Client: Which surface of the target does this nanobody cover? The target is thioredoxin from Latilactobacillus.

Its sequence: MIQTVTEQNIASFVQTQPLVILDFWADWCAPCRIMTPMITELHEQLADQFGLGTVDVEDQAALAEQYAIQSVPTLLIFKNGQATEKVTGAFPKEKLKRYLDKKIAEM

The starting nanobody: QLQLVESGGGLVQAGGSLRLSCTASGSYDSMGWFRQGPGKEREFVAVILVEDDRTYYVDSVKGRFTISRDNAKNTLYLQMNSLKSEDTAVYYCAAQSPSYYIKAYWGKGTRVTVSS

Predicted structure:
Amino acid sequence: MIQTVTEQNIASFVQTQPLVILDFWADWCAPCRIMTPMITELHEQLADQFGLGTVDVEDQAALAEQYAIQSVPTLLIFKNGQATEKVTGAFPKEKLKRYLDKKIAEM
Amino acid sequence: QLQLVESGGGLVQAGGSLRLSCTASGSYDSMGWFRQGPGKEREFVAVILVEDDRTYYVDSVKGRFTISRDNAKNTLYLQMNSLKSEDTAVYYCAAQSPSYYIKAYWGKGTRVTVSS
């Protein structure tokens, strides 16, 4: 299940699974038009082995500021409710899948 | 302070071609083309990724439009071939620049009118 994440629900959402990933995006972000569908597809393929949330930085400027999100697209990785790393930019699906497989294995 | 200037729009007959340019005044993380047709919301057209020059297009323009860039001139191009009336729109480039906070920059747009 993919969650629209806001200031009101982020604290609860990042604790719903051991691994949660937040996709920070914006309408004006052309590379986001590639990255968001890609991670959505991979989330489906990996049988929900991580929680996936989306954060519209136009609606959630405070969250972007809180986590120092300086450009989009950016993936923010939560392990056991704690932000651990950020990955900025768009990259090939195969590379993203290897990265996700690694994060899942680290749990 | 990042400024984007589009050029190359105009009136063209269906089946014709135009080349749009967008020149940026400074550094950017990403840049792409959007368009807004009459009575429609702004839609994504094309992007070129800075890290490896991979290109992506909205389905309606695949095979007809080609995005490219010239890093020495800080310029993004959109070659538009086999133009159709539905391509009539104001075309915008959009970019983000590295900064303390996320900020989008838009050009003022260049109008493309495709007549039958």
């Amino acid at each position: 299940m993919i969650q629209t994440v806001t200031e009101q629900n982020i604290a609860s959402f990042v604790q719903t699974q051991p691994l949660v990933i937040l996709d920070f995006w914006a309408d004006w972000c052309a590379p986001c038009r590639i990255m968001t569908p890609m991670i959505t597809e991979l989330h489906e393929q990996l049988a929900d082995q991580f929680g996936l949330g989306t954060v519209d930085v136009e609606d959630q400027a405070a969250l972007a500021e809180q986590y120092a999100i300086q450009s989009v697209p950016t993936l923010l990785i939560f392990k056991n409710g704690q932000a651990t790393e950020k990955v900025t930019g768009a990259f090939p699906k195969e590379k993203l899948k290897r990265y996700l497989d690694k994060k899942i294995a680290e749990m | 302070q990042l400024q984007l200037v589009e050029s190359g729009g105009g009136l063209v007959q269906a089946g014709g071609s135009l080349r749009l340019s967008c020149t940026a005044s400074g550094s950017y993380d990403s840049m792409g083309w959007f368009r807004q047709g009459p009575g429609k919301e702004r839609e994504f057209v094309a992007v070129i990724l800075v890290e490896d020059d991979r290109t992506y297009y909205v389905d309606s323009v695949k095979g007809r439009f080609t995005i490219s860039r010239d890093n020495a001139k800080n310029t993004l191009y959109l070659q538009m071939n086999s133009l159709k009336s539905e391509d009539t729109a104001v075309y915008y480039c959009a970019a983000q620049s590295p900064s303390y906070y996320i900020k989008a920059y838009w050009g003022k747009g260049t109008r493309v009118t495709v007549s039958s």

Consultant: It covers the area around the active site: target Trp28, Ala30, Pro31, Arg33 and Ile34, together with loops carrying Val57, Ile69 to Val72, and Ala90 to Pro92. Numbering is sequential along each chain and follows no antibody scheme. Nothing here is measured in a lab; both structures and outcomes are computed predictions.

Client: In the first round, should I expect R54K to boost binding?

Consultant: No, expect essentially no change. Binder position 54, in the second binding loop, rests against target Pro92 with either residue, plausibly because both are long and positively charged. Binder Phe44 gains a contact with target Ile34, to no evident benefit. The starting design remains the baseline, meaning the best so far.

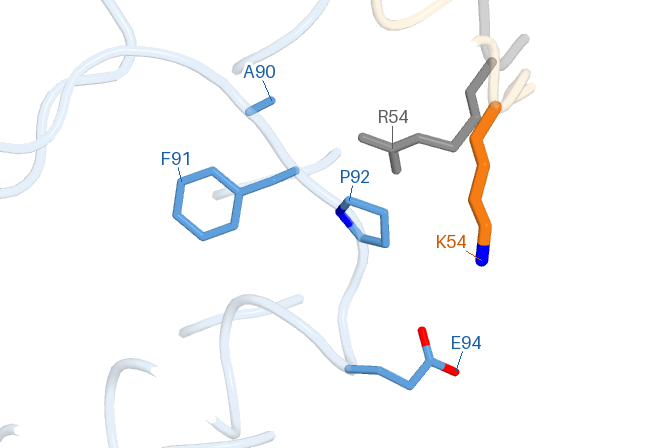
R54K beside target Ala90, Phe91, Pro92 and Glu94, with the old side chain gray, the new one orange and target residues blue. Dashes in these pictures mark polar contacts in a single prediction; only those that persist from model to model count as bonds in the text.

Client: Should S30Q go into affinity maturation?

Consultant: It is optional; predicted binding is about the same. In the binder's first loop, Gln30 keeps serine's contact with target Pro31 and adds a hydrogen bond to the backbone of target Val72. The cost of immobilizing a longer side chain may cancel that gain. The baseline keeps serine.

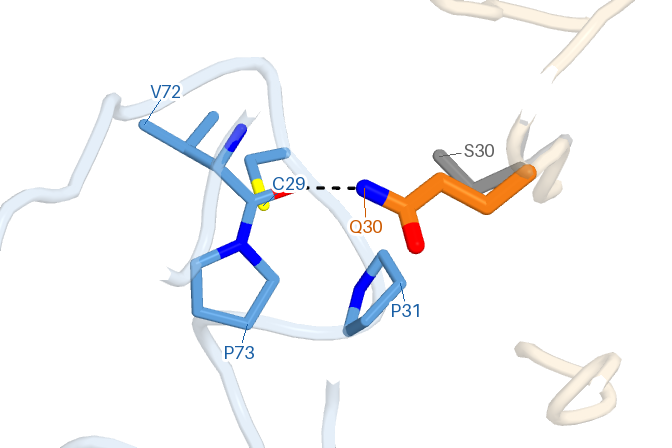
S30Q with target Cys29, Pro31, Val72 and Pro73.

Client: How does the Q96S variant bind compared with the baseline?

Consultant: It is predicted to bind far more weakly. Gln96, in the binder's third loop, lies against target Trp28, Ser71 and Val72 and hydrogen-bonds to the Val72 backbone. Serine is probably too short to do this, and the variant has no reliable placement on the target.

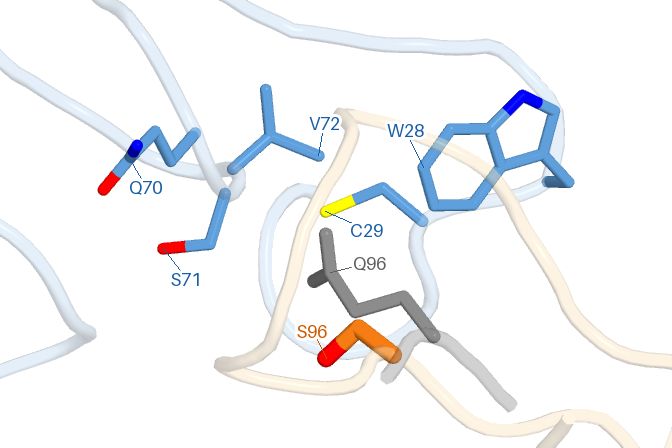
Q96S with target Trp28, Ser71 and Val72.

Client: Does V47I enhance binding?

Consultant: No, it sharply reduces predicted binding. Binder Val47, at the base of the second loop, fits against target Ala30, Pro31 and Ile34. With isoleucine, the bound arrangement becomes uncertain. Both residues are hydrophobic, so I suspect this target helix leaves no room for an extra carbon.

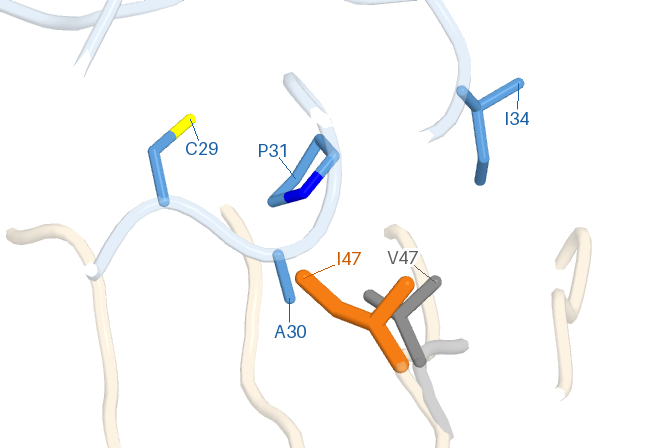
V47I laid onto the earlier design's pose, near target Ala30, Pro31 and Ile34.

Client: Is the L49P variant a weaker or stronger partner?

Consultant: Much weaker, the prediction suggests. Leu49, in the binder's second loop, touches target Pro31 and Ala90, whereas proline yields no convincing complex. Proline shortens the hydrophobic reach and constrains the backbone, and either could be responsible.

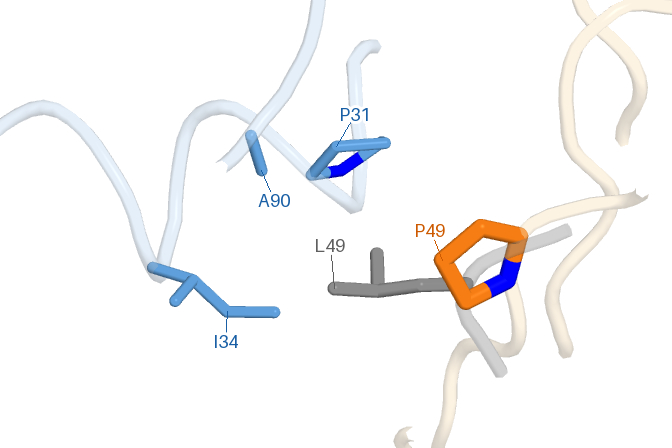
L49P with target Pro31, Ile34 and Ala90.

Client: Which better describes I102E: a stronger binder than the baseline, or a weaker one?

Consultant: A weaker one, as modelled. Ile102, in the binder's third loop, nestles among target Trp28, Val57, Ile69, Gln70 and Ser71. The glutamate variant cannot be placed with confidence, probably because burying a charge in this largely nonpolar patch is costly.

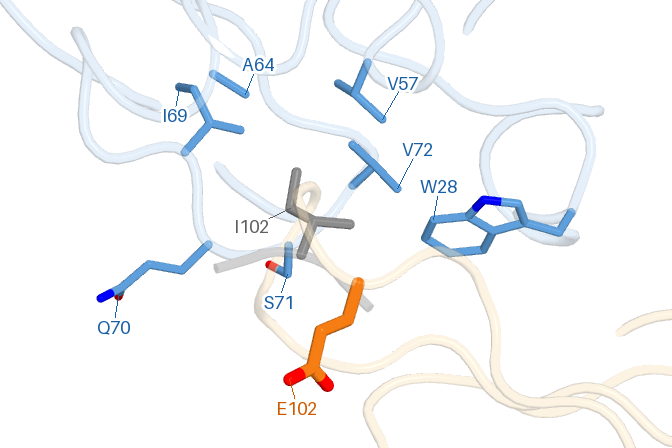
I102E laid onto the earlier design's pose, near target Trp28, Val57 and Ile69.

Client: Should I expect R54L to boost binding?

Consultant: Yes, a boost is predicted. Binder Leu54 touches target Pro92, just as arginine does, so the contacts alone don't explain it. A compact, uncharged side chain may suit the nonpolar proline ring better than arginine or lysine. R54L joins the baseline.

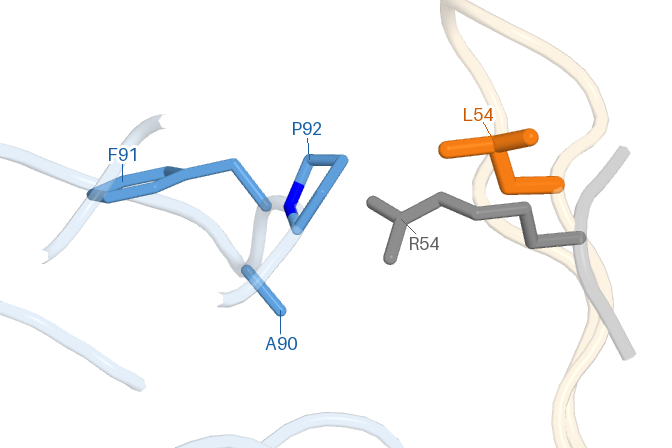
R54L with target Ala90, Phe91 and Pro92.

Client: Should Q96N go into affinity maturation?

Consultant: No; it is predicted to undermine binding severely. No dependable complex emerges. Asparagine retains the amide of binder Gln96 but is one carbon shorter. Taken with serine's result, this suggests that glutamine's length matters for reaching the target's Val72 backbone while lying against Trp28.

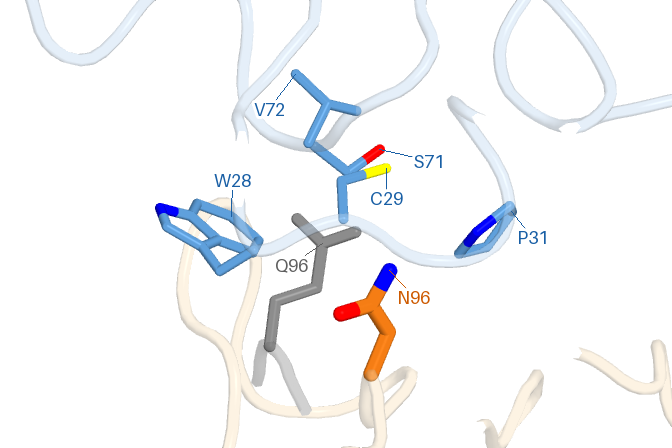
Q96N with target Trp28, Ser71 and Val72.

Client: Describe how the S97A variant binds compared with the baseline.

Consultant: It is predicted to bind more tightly. Neither residue at binder position 97 makes a lasting target contact, so the interface offers no direct explanation. Alanine might favor a useful shape of the third loop next to Gln96. The baseline now carries R54L+S97A.

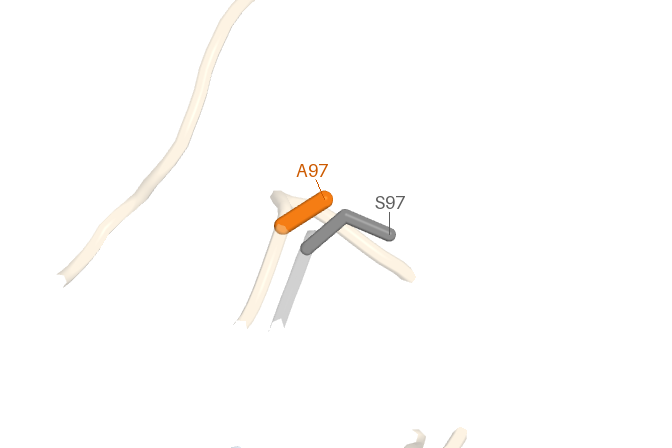
S97A, with no target residue close enough to be drawn.

Client: Does L49D enhance binding?

Consultant: No, computed binding falls steeply. In this baseline, binder Leu49 lies against target Ala90 and Phe91. Aspartate leaves the binding mode unresolved. Those nonpolar side chains presumably offer a carboxylate nothing in exchange for the water it would lose.

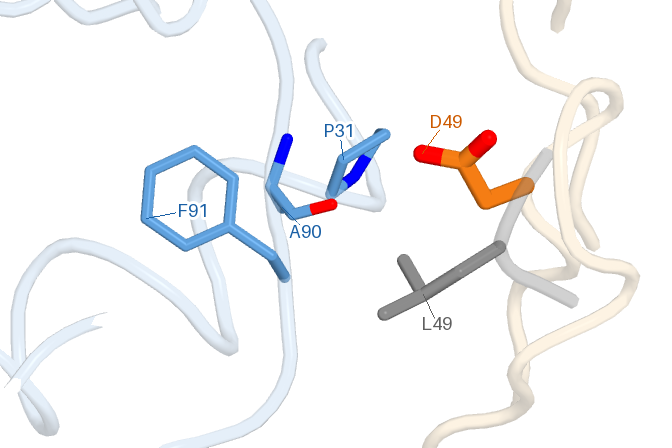
L49D laid onto the earlier design's pose, near target Pro31, Ala90 and Phe91.

Client: Is the A104N variant a weaker or stronger partner?

Consultant: Far weaker, by prediction. Binder position 104, late in the third loop, touches target Trp28 before and after the swap, but binder Gln96 loses its contact with target Ser71. The larger, polar asparagine may crowd the tryptophan and disturb the neighboring fit.

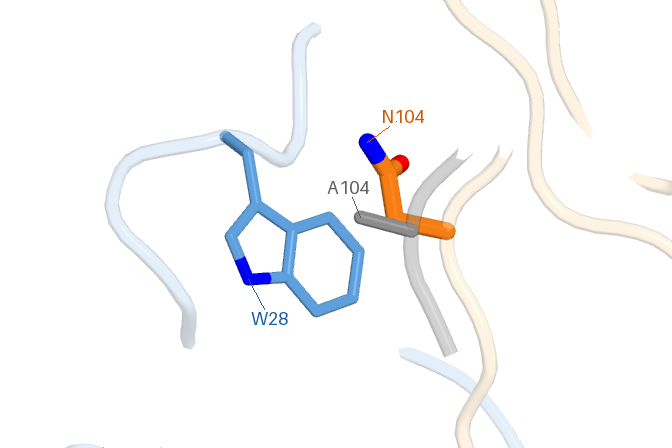
A104N with target Trp28.

Client: Which better describes L54F: stronger than the baseline, or weaker?

Consultant: Weaker, as computed. Binder position 54 still meets target Pro92, so no lost contact accounts for it. Hydrophobicity alone seems insufficient here, and leucine's smaller, branched shape may fit better than a flat ring. Leucine stays.

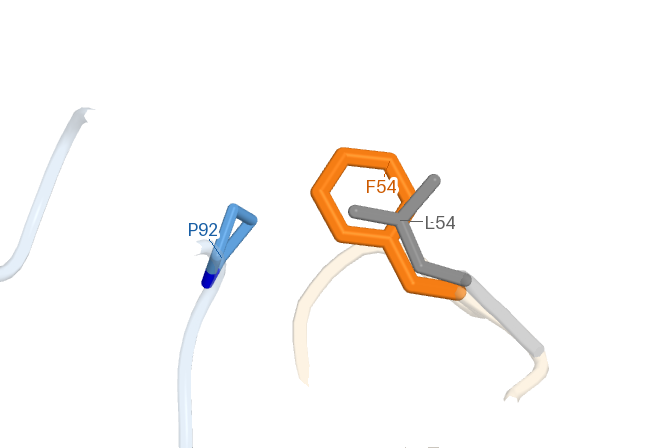
L54F with target Pro92.

Client: Should I expect E51W to boost binding in this round?

Consultant: No, expect a decline. In the baseline, Glu51 of the binder's second loop forms a salt bridge with target Lys95. Tryptophan finds no consistent partner, so the swap appears to give up a charge pair for nothing.

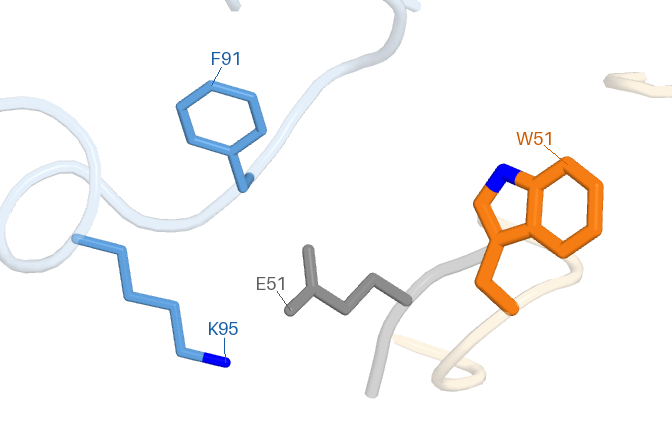
E51W with target Phe91 and Lys95.

Client: Should I102R go into affinity maturation?

Consultant: No; it greatly undermines predicted binding. Binder Arg102 forms a salt bridge with target Glu65, but isoleucine's contacts with target Trp28, Val57, Ile69 and Gln70 disappear. The charge pair apparently cannot replace that packing. Since glutamate also fares poorly, this spot seems to reject either charge.

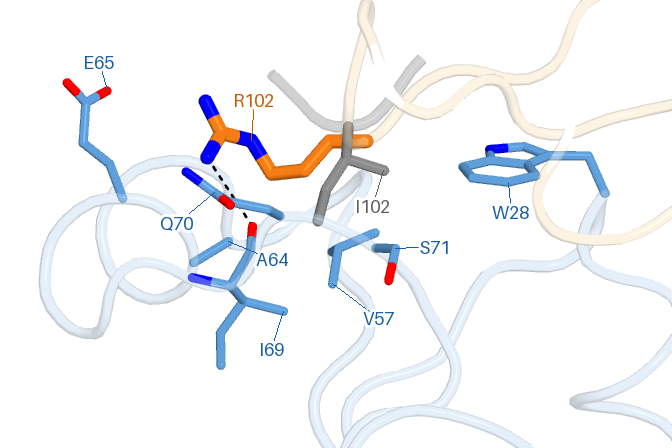
I102R with target Trp28, Val57, Glu65 and Ile69.

Client: How does the M31I variant bind compared with the baseline?

Consultant: More tightly, according to the prediction. Binder position 31, at the end of the first loop, has no persistent target contact with either residue, leaving the cause unclear. The stiffer isoleucine could improve the nanobody's internal packing. The baseline becomes M31I+R54L+S97A.

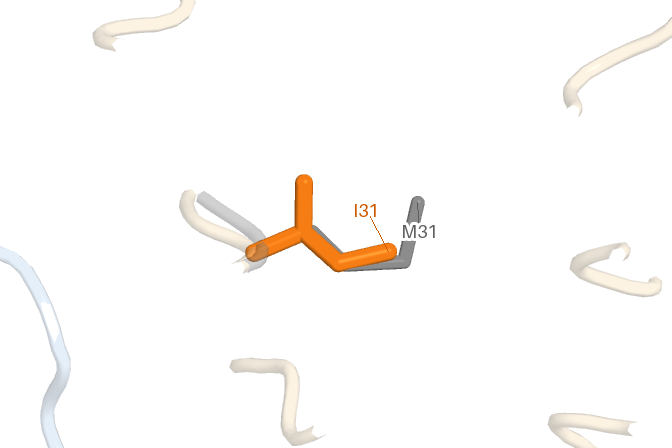
M31I, with no target residue near enough to be shown.

Client: Does Y56R enhance binding?

Consultant: No, it reduces modelled binding. Binder Tyr56, just past the second loop, leans on target Ile34, and arginine retains that contact. An aromatic ring may cover the isoleucine better than a flexible, charged chain does.

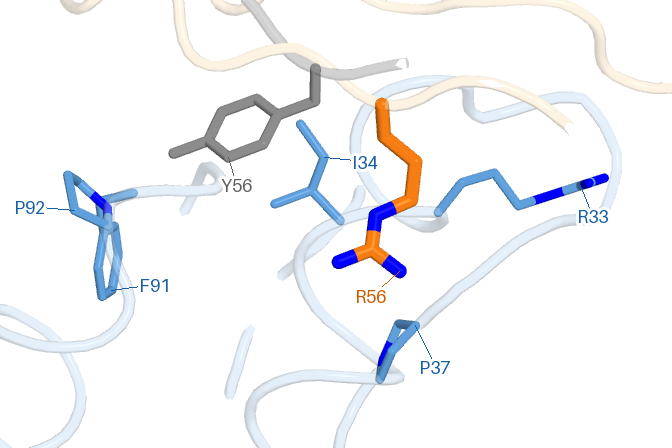
Y56R with target Arg33, Ile34 and Pro37.

Client: Is the A104Y variant a weaker or stronger partner?

Consultant: Much weaker, the modelling indicates. Binder Ala104 sits against target Trp28, while the tyrosine variant finds no trustworthy fit. With asparagine also unfavorable, the likely reason is that only a small side chain has room there.

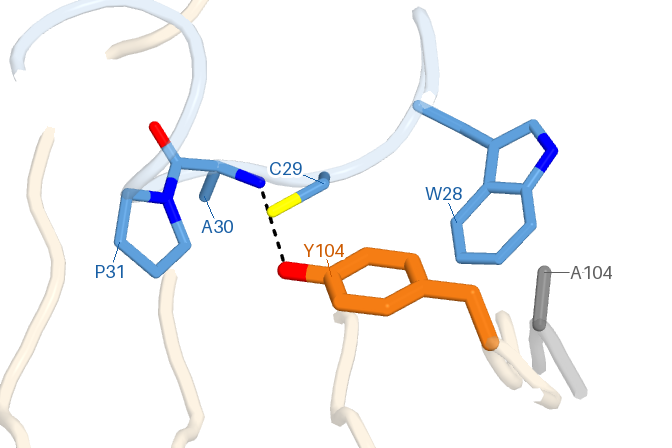
A104Y with target Trp28, Cys29, Ala30 and Pro31.

Client: Which better describes Y100I: a stronger binder than the baseline, or a weaker one?

Consultant: Neither; it is predicted to bind about equally. Both residues at position 100, in the binder's third loop, only graze target Gln70, which may explain the tolerance. The baseline keeps tyrosine.

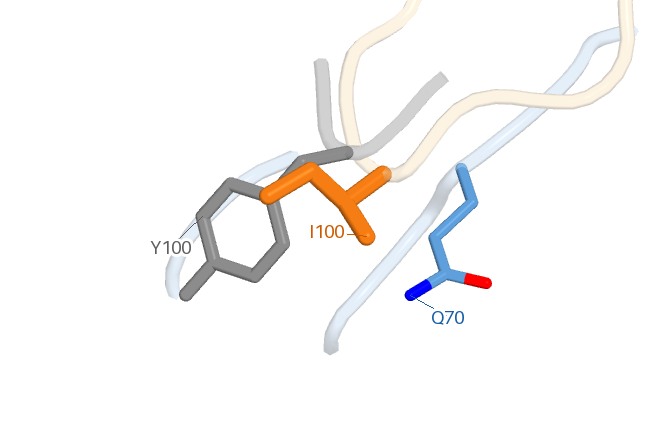
Y100I with target Gln70.

Client: Which design comes out best overall?

Consultant: M31I+R54L+S97A, which has a confidently modelled interface and is predicted to bind far better than the start.

Its sequence: QLQLVESGGGLVQAGGSLRLSCTASGSYDSIGWFRQGPGKEREFVAVILVEDDLTYYVDSVKGRFTISRDNAKNTLYLQMNSLKSEDTAVYYCAAQAPSYYIKAYWGKGTRVTVSS

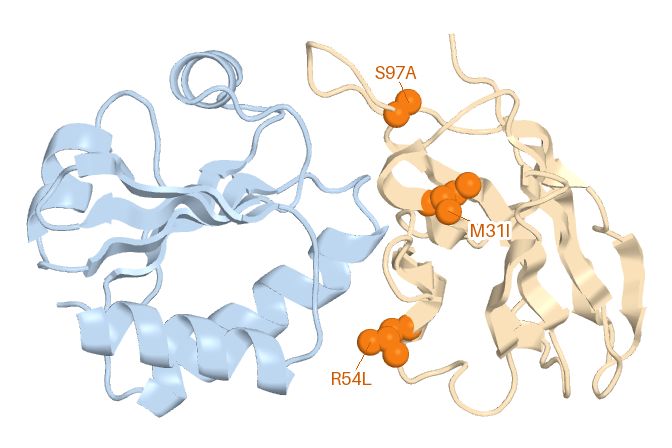
The whole final complex, with the target pale blue, the binder pale orange and the side chains changed by M31I+R54L+S97A as orange spheres.

Client: So what does this target want from a binder?

Consultant: The predictions favor a close, mostly hydrophobic fit. Binder Phe34, Gln96, Ile102, Ala104 and Trp106 surround target Trp28, while binder Ser30, Phe44, Val47 and Tyr56 cover the adjacent helix. No round tests Phe34, Phe44 or Trp106.

On the binder, they favor glutamine at 96 to reach the target's Val72 backbone, aliphatic side chains at 49 and 102, and nothing bulkier than valine at 47 or alanine at 104. Leucine is preferred at 54 and tyrosine at 56. Glutamate beats tryptophan at 51, although its salt bridge is not among the final design's contacts. Ile31 and Ala97 seem to help indirectly, and positions 30 and 100 each tolerate the one swap tried.

They argue against charges on the nonpolar patches, proline at 49, a shorter side chain at 96 and extra bulk where the fit is close. A new hydrogen bond or salt bridge does not by itself improve predicted binding, so weigh it against any packing it displaces.